# Minibinder variants against the sulfur reduction protein DsrE

Target, bacterial DsrE (possibly a single domain of it): MEIDKELERKIQSSPLFATESDKSSDITLLISSQSIGSGDEMLGKRLMYSFLYSLTEMPPRIKSIILLNEGVKLAFMGAKTIEPLSVLLDAHVAVFVCEESIHHYGASLKLTVGRAVNMYTITNMIITAQRVITV

Starting binder: SQEEEDRELIREVLGYIVRLTQDGEAKHHRRAFMLALQIHRNARNHVDLDDVRRAEAAVEERIRSDGATPSVERALDALQRIRRFAEAAAQ

Predicted starting complex, target first:
Amino acid sequence: MEIDKELERKIQSSPLFATESDKSSDITLLISSQSIGSGDEMLGKRLMYSFLYSLTEMPPRIKSIILLNEGVKLAFMGAKTIEPLSVLLDAHVAVFVCEESIHHYGASLKLTVGRAVNMYTITNMIITAQRVITV
Amino acid sequence: SQEEEDRELIREVLGYIVRLTQDGEAKHHRRAFMLALQIHRNARNHVDLDDVRRAEAAVEERIRSDGATPSVERALDALQRIRRFAEAAAQ
């Protein structure tokens, strides 16, 4: 099916679909694990999935998400988290994935969402961000 | 009037949401979800109750016949929230 380009143009120009937010706030979300918290791994992974989807349903102040270490697996082909991450990308949340972590965990796996960046770039993003929240 | 134009645009977008859920492209399912969510957040006062009921029923039927994807399920949930708001406003 083709995207309805004319209707998409109407949507883009309509005040009913305009986005309003405080753009002076800039939160960088740092995720270094497949799960939230320590403890039961299955629960932690479910919490991560729910967390990412909850971000899509709230007025987000998240400008970018950085995935590193085991967190890069959230962006690998086949991960259930691909879908909420893709929704976030469509909502203009940037997703950056640690290149060294990809090479460590998934030499045979392809990155499905986000953009691979090296640790120098990640370091610069962290130290220049207005606010960093680790999940 | 502007109100009639707004309602007509929302009707068109509701139909588009349904069409986006009906193909097999995950990208289109995500777009359907995001559009439904935007209506719920920013435009629910402009929604005709019959229009959202038709969209909701069509997406429910799509799920029954083809199974759900995460984004189609979330699009349906957003449509149901819009419907409940429109029903409350009609009281």
């Amino acid at each position: 099916m083709e995207i309805d380009k004319e209707l998409e143009r109407k949507i883009q120009s309509s005040p009913l679909f305009a986005t309003e937010s405080d753009k002076s706030s800039d939160i960088t979300l740092l995720i270094s694990s497949q799960s939230i918290g320590s403890g039961d791994e299955m629960l932690g992974k479910r919490l991560m999935y729910s967390f990412l989807y909850s971000l899509t349903e709230m007025p987000p102040r998240i400008k970018s998400i950085i995935l590193l270490n085991e967190g890069v697996k959230l962006a690998f082909m086949g991960a259930k988290t691909i879908e909420p991450l893709s929704v976030l990308l469509d909502a203009h949340v940037a997703v950056f994935v640690c290149e060294e972590s990809i090479h460590h965990y998934g030499a045979s796996l392809k990155l499905t969402v986000g953009r691979a960046v090296n640790m120098y770039t990640i370091t610069n993003m962290i130290i220049t961000a207005q606010r960093v929240i680790t999940v | 009037s502007q109100e009639e134009e707004d309602r007509e645009l929302i009707r068109e977008v509701l139909g588009y949401i349904v069409r986006l859920t009906q193909d097999g492209e995950a990208k289109h399912h995500r777009r359907a979800f995001m559009l439904a969510l935007q209506i719920h957040r920013n435009a629910r006062n402009h929604v005709d109750l019959d229009d959202v009921r038709r969209a909701e029923a069509a997406v429910e039927e799509r799920i029954r016949s083809d199974g759900a994807t995460p984004s189609v399920e979330r699009a349906l949930d957003a449509l149901q929230r819009i419907r409940r708001f429109a029903e409350a406003a009609a009281q």

All structures and effects on binding described here came from computation, not from experiment.

## 1. M34A and D48E

Checked in silico, M34A with D48E looked like a downgrade, and the starting design remained the parent. Met34, in binder helix 2, had rested against target Val87, whereas alanine made no lasting contact. Loop position 48 stayed off the target as either aspartate or glutamate, so the lost hydrophobic packing was the likelier cause.

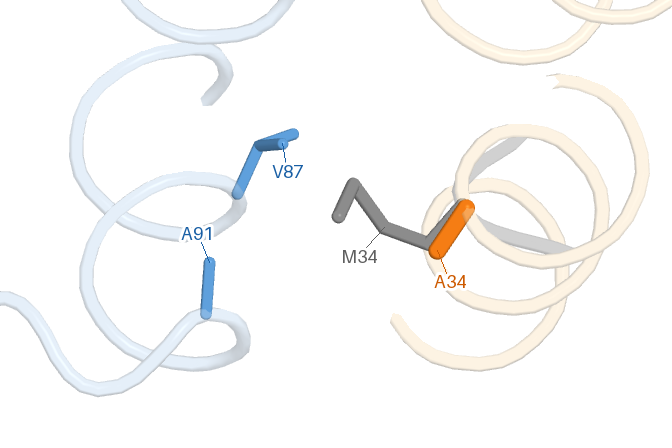
M34A near target Val87 and Ala91, with the old side chain gray, the new one orange and target residues blue. Each close-up shows one of several predicted models, with close polar atoms joined by dashes; some don't hold up in repeat predictions, and the text doesn't count them.

## 2. D23A and F33P

Predicted binding dropped sharply with D23A and F33P, and both were discarded. Binder loop position 23 only grazed target Met1 before and after. In helix 2, Phe33 had packed against target Val87, but proline merely brushed Asp90. Binder Arg30 also lost target Glu83 and Ser86, despite new contacts elsewhere. Proline lacks the backbone NH that a helix needs, so it may have distorted this stretch.

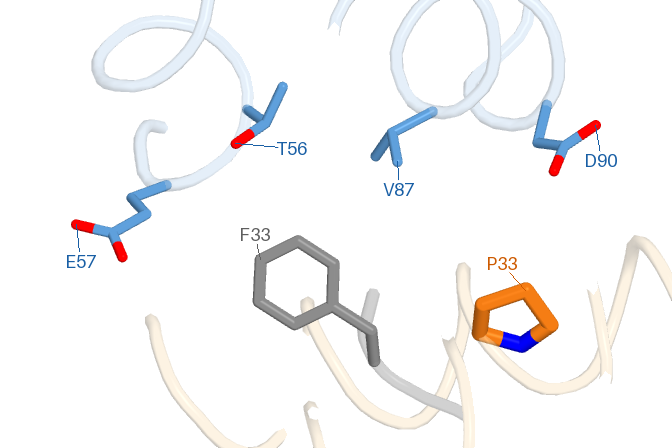
F33P with target Thr56, Glu57, Val87 and Asp90.

## 3. D6N and A78H

For modelled binding, D6N with A78H was beneficial, and this variant became the parent. Position 6, in binder helix 1, lay against target Leu16 either way. In helix 4, Ala78 had made no stable contact, while histidine hydrogen-bonded to target Glu57. Binder Phe33 also came to rest on Glu57, and Arg81 gave up its salt bridge to it. The new hydrogen bond may have helped, as may removing a charge beside a leucine.

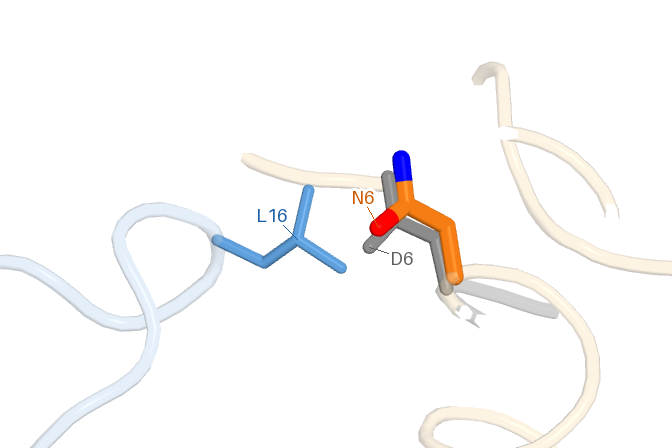
D6N beside target Leu16.

## 4. N6L and R74V

The N6L, R74V variant was predicted to reduce affinity greatly and was rejected. In the parent, Asn6 touched target Leu16, while Arg74 of binder helix 4 lay against target Tyr53 and formed a salt bridge with Glu57. The variant could not be placed reliably on the target, leaving its contacts unknown. Valine is too short and nonpolar to play arginine's part, which was one possible explanation.

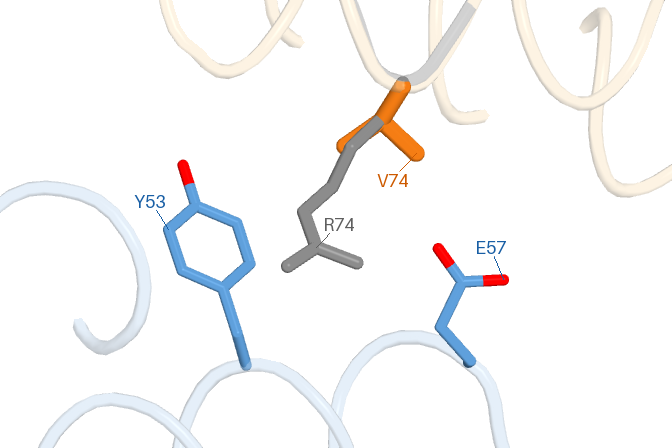
R74V with target Tyr53 and Glu57, the variant superimposed on the parent's pose.

## 5. N6L and R74Q

For N6L with R74Q, the computed call was much worse, so the parent stood. Leu6 kept the contact with target Leu16. Gln74 still met target Tyr53 but, being neutral, could not keep the salt bridge to Glu57. Among other shifts, binder Ile10 left target Leu16 and Phe17, and Arg30 lost its salt bridge to Glu83. The missing charge at 74 was a plausible cause, although N6L was shared with the previous variant and could have contributed.

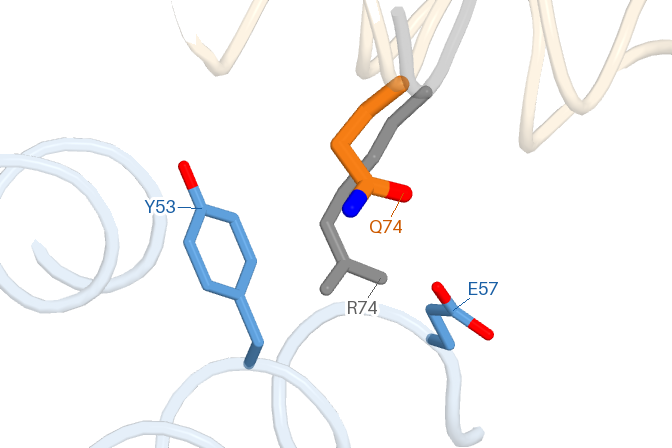
R74Q with target Tyr53 and Glu57.

## 6. F33Y and A86V

F33Y with A86V was favorable in the model, and both were carried forward. Binder Phe33 had packed against target Thr56, Glu57 and Val87. Tyrosine preserved that packing and added hydrogen bonds to Thr56 and Glu57, its hydroxyl suiting the polar edge of the patch. Binder position 86, in helix 4, had no persistent target contact with either residue, which pointed to Tyr33 without proving it responsible.

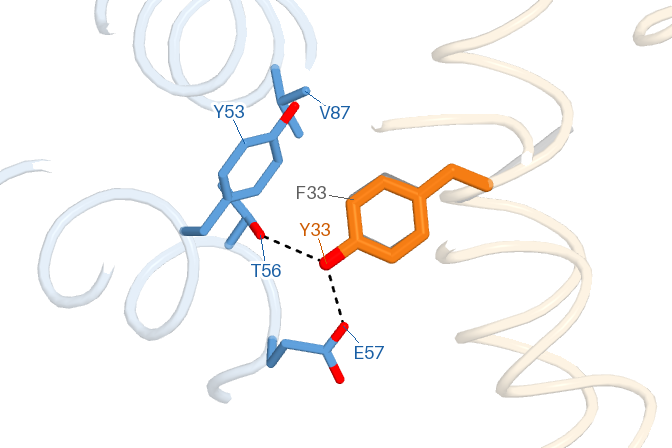
F33Y among target Tyr53, Thr56, Glu57 and Val87.

## 7. E12Q and H28M

In silico, E12Q with H28M looked like a wash, and the parent was retained. In binder helix 1, Gln12 kept the packing on target Leu7 but lost glutamate's salt bridge to Lys10. In helix 2, Met28 lay against target Ile3 as histidine had. Binder Asp23 gained a hydrogen bond to the backbone of target Met1. Either the salt bridge mattered little or the other changes offset its loss.

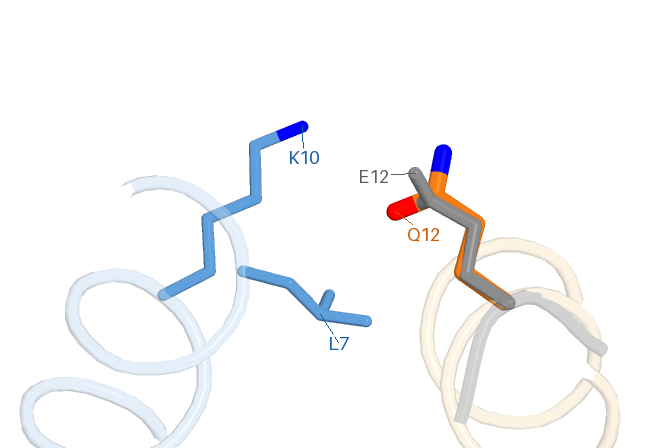
E12Q with target Leu7 and Lys10.

## 8. R30A and P70F

Given R30A and P70F, expected binding fell steeply, and neither was kept. Ala30, in binder helix 2, still touched target Ser86 and Val87, but arginine's salt bridge to Asp90 was gone. In helix 4, Phe70 retained proline's contact with target Tyr53 and also reached Glu83. Removing a positive charge from this acidic region probably hurt, though a bulky ring in place of proline may have done so too.

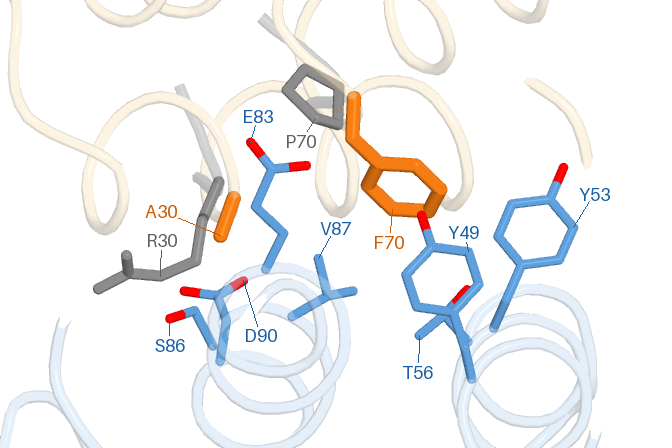
R30A and P70F with target Tyr49, Tyr53, Thr56, Glu83, Ser86, Val87 and Asp90.

## 9. L20V and R41Y

L20V with R41Y was harmful to predicted binding and was set aside. Leu20, in binder helix 1, had packed against target Met1, a contact the shorter valine lost. Arg41, in helix 2, had hydrogen-bonded to the backbone of target Glu57, whereas tyrosine only skimmed that residue. Binder Tyr33 also stopped packing on Glu57. Both positions lost an interaction, so either mutation could have been responsible.

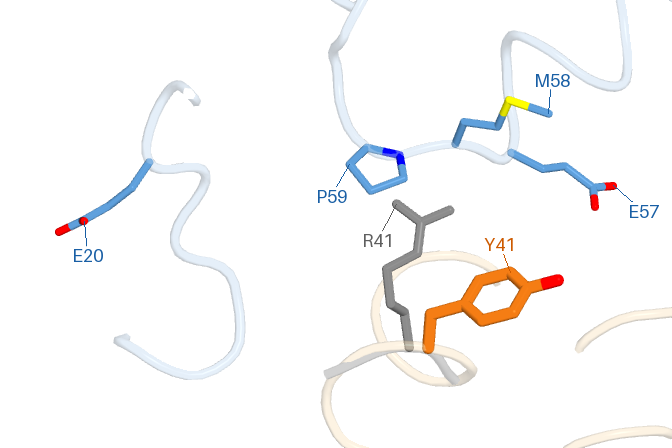
R41Y near target Glu20, Glu57, Met58 and Pro59.

## 10. D23S and Y33H

In the modelled complex, D23S with Y33H was strongly affinity-reducing, and the parent was unchanged. Binder Ser23, like aspartate, hardly touched target Met1. His33 kept a hydrogen bond to target Glu57 but lost the one to Thr56, along with tyrosine's packing on Thr56, Glu57 and Val87. The smaller, more polar ring apparently could not fill the site.

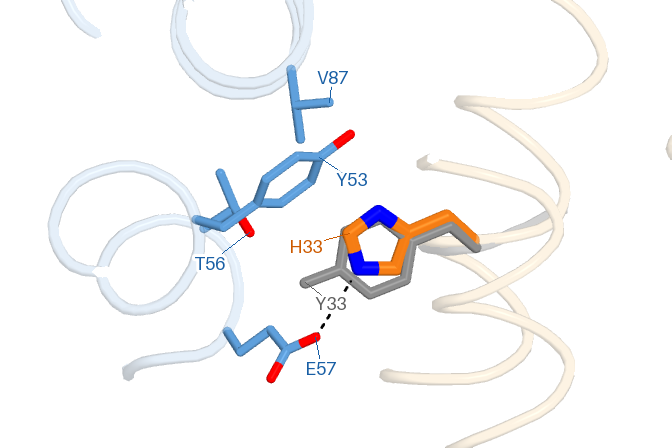
Y33H among target Tyr53, Thr56, Glu57 and Val87.

## 11. N6Q and R74Y

The prediction for N6Q with R74Y was far worse, and the pair was dropped. Binder Gln6 stayed against target Leu16. Tyr74 packed on target Tyr53 but lacked arginine's salt bridge to Glu57. Binder Asp77 now sat close to Glu57, bringing negative charges together, and Tyr33 lost both its hydrogen bond and its packing there. Arg74 thus seemed to support the wider arrangement around this glutamate.

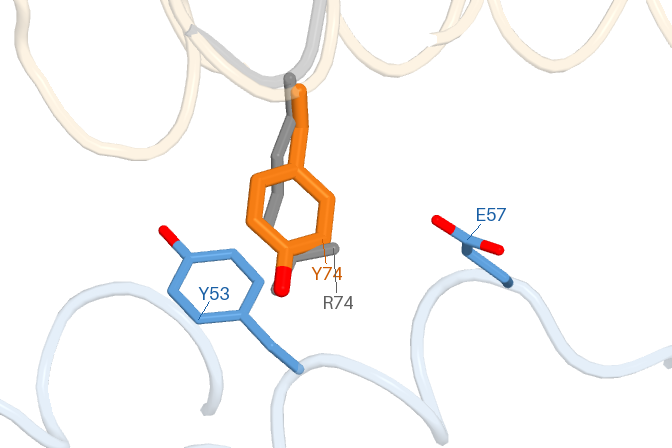
R74Y with target Tyr53 and Glu57.

## 12. I10M, D23S and M34L

Together, I10M, D23S and M34L had a favorable computed effect and gave the next parent. In binder helix 1, Met10 kept isoleucine's contact with target Phe17 but not with Leu16. Ser23 now settled against target Met1. Leu34 extended methionine's packing on target Val87 to Asp90 and Ala91, suggesting that a branched hydrophobic side chain fitted this helix surface well. No mutation could be credited alone, but the gain hinted that Y33H, rather than D23S, had driven the loss in variant 10.

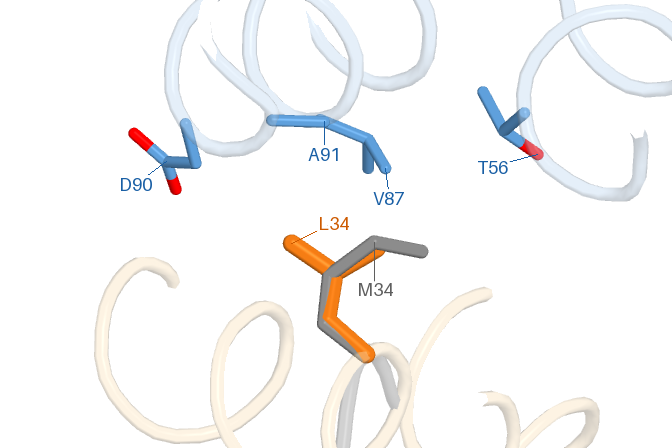
M34L with target Thr56, Val87, Asp90 and Ala91.

## 13. Y33F and L34R

Evaluated computationally, Y33F with L34R looked like a major downgrade and was not adopted. Binder Phe33 retained the packing on target Thr56, Glu57 and Val87 but had no hydroxyl for the hydrogen bonds. Arg34 touched only target Ala91, giving up Val87 and Asp90, and formed no salt bridge despite the nearby aspartate. Both losses were consistent with the earlier results at these positions.

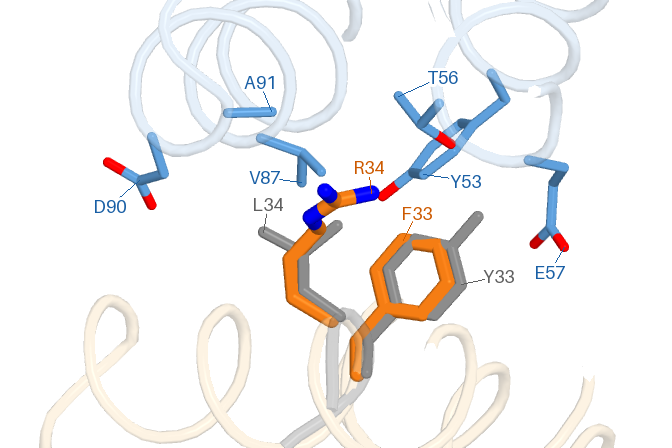
Y33F and L34R with target Tyr53, Thr56, Glu57, Val87, Asp90 and Ala91.

## 14. M10W, A43M and R74L

Modelled binding dropped heavily with M10W, A43M and R74L, so the parent stayed. Binder Trp10 reached target Leu16 as well as Phe17. In helix 2, Met43 lost alanine's faint contact with Leu16, and loop residue His46 left it too. Leu74 kept target Tyr53 but not the salt bridge to Glu57, and binder Tyr33 again let go of that glutamate. The resemblance to variant 11 implicated R74L, although crowding near Leu16 was also possible.

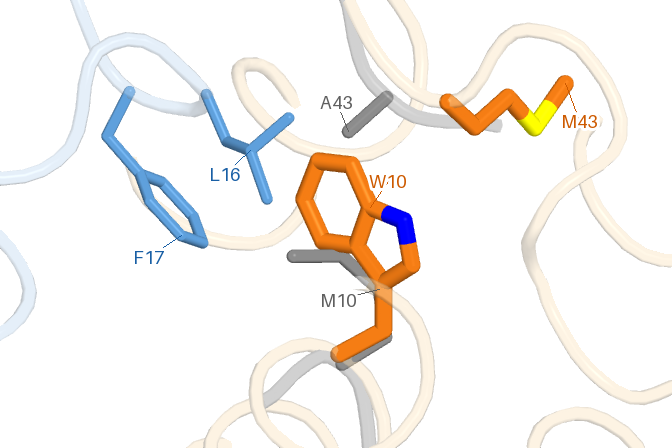
M10W and A43M with target Leu16 and Phe17.

## 15. V13A and L37F

V13A with L37F was predicted to harm binding, and both were left out. Val13, in binder helix 1, had packed against target Ile11 and Phe17, while alanine only brushed Leu7 and Phe17. Binder Tyr16 lost Ile11 as well. In helix 2, Phe37 touched target Glu57 as leucine had, but binder Arg74 lost its salt bridge and Pro70 left target Tyr53. Alanine may have underfilled the hydrophobic patch, and the larger ring may have disturbed the neighbors of Glu57.

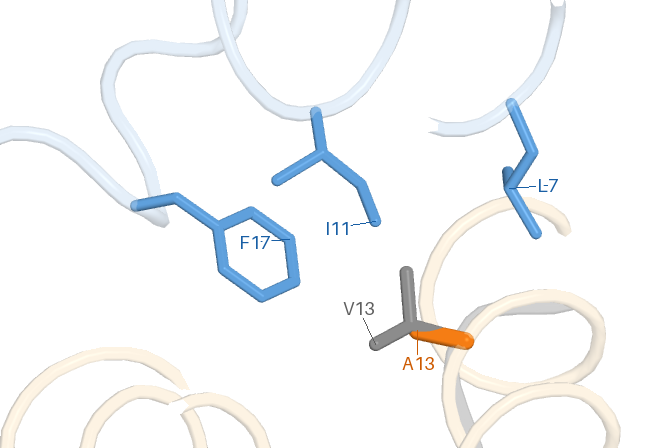
V13A with target Leu7, Ile11 and Phe17.

## 16. N6T, L34F and L35M

The N6T, L34F, L35M variant was computed to lower affinity substantially and was rejected. Binder Thr6 made only glancing contact with target Leu16, where asparagine had packed. Phe34 abandoned target Val87, Asp90 and Ala91 and just grazed Phe17 and Thr19. Its helix 2 neighbor Met35 preserved leucine's packing on target Ile11 and Phe17. Binder Asn42 and Ala43 gained contact with Leu16, while Leu9 lost Phe17. A poor fit of the ring at 34 was a likely contributor.

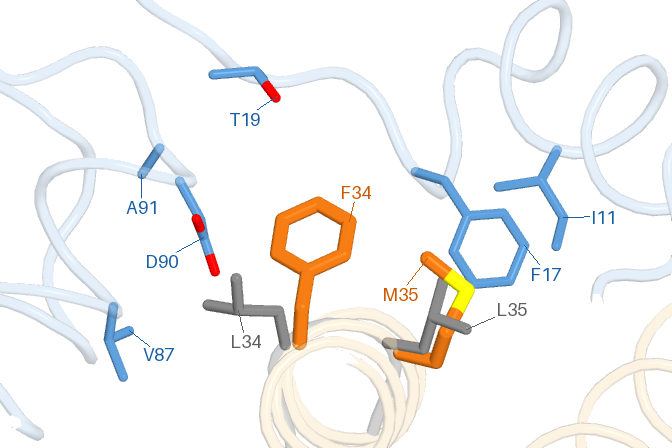
L34F and L35M with target Ile11, Phe17, Thr19, Val87, Asp90 and Ala91.

## Final design and target preferences

The best design was variant 12, carrying D6N, I10M, D23S, F33Y, M34L, A78H and A86V. It was predicted to bind far better than the starting design, with a confidently modelled interface.

Final sequence: SQEEENRELMREVLGYIVRLTQSGEAKHHRRAYLLALQIHRNARNHVDLDDVRRAEAAVEERIRSDGATPSVERALDHLQRIRRFVEAAAQ

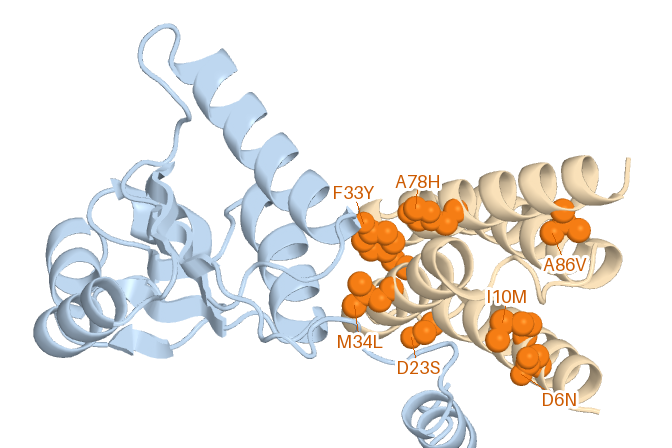
The final complex, with the target pale blue, the binder pale orange and side chains that differ from the start as orange spheres.

Because mutations always came in groups, the preferences at individual positions remained inferences. The predictions favored surrounding target Glu57 with a positive charge and hydrogen-bond donors: binder Arg74, Tyr33 and His78, with Arg41 at its backbone. Every variant that replaced Arg74 fared far worse, even when packing on target Tyr53 survived. Position 33 did best with tyrosine, which combined packing on target Val87 with hydrogen bonds to Thr56 and Glu57.

Along the target helix bearing Glu83, Val87, Asp90 and Ala91, the predictions favored Arg30 for the acidic residues and a medium-sized aliphatic side chain, Leu34, for the nonpolar ones. Target Ile11 and Phe17 were covered by hydrophobic binder residues, including Leu9, Met10, Val13, Leu35 and Ile39, while Leu20 reached target Met1. The salt bridge from binder Glu12 appeared more dispensable.

The predictions argued against neutralizing Arg74 or Arg30, placing proline or histidine at 33, putting alanine, arginine or phenylalanine at 34, and shortening the hydrophobic side chains at 13 and 20.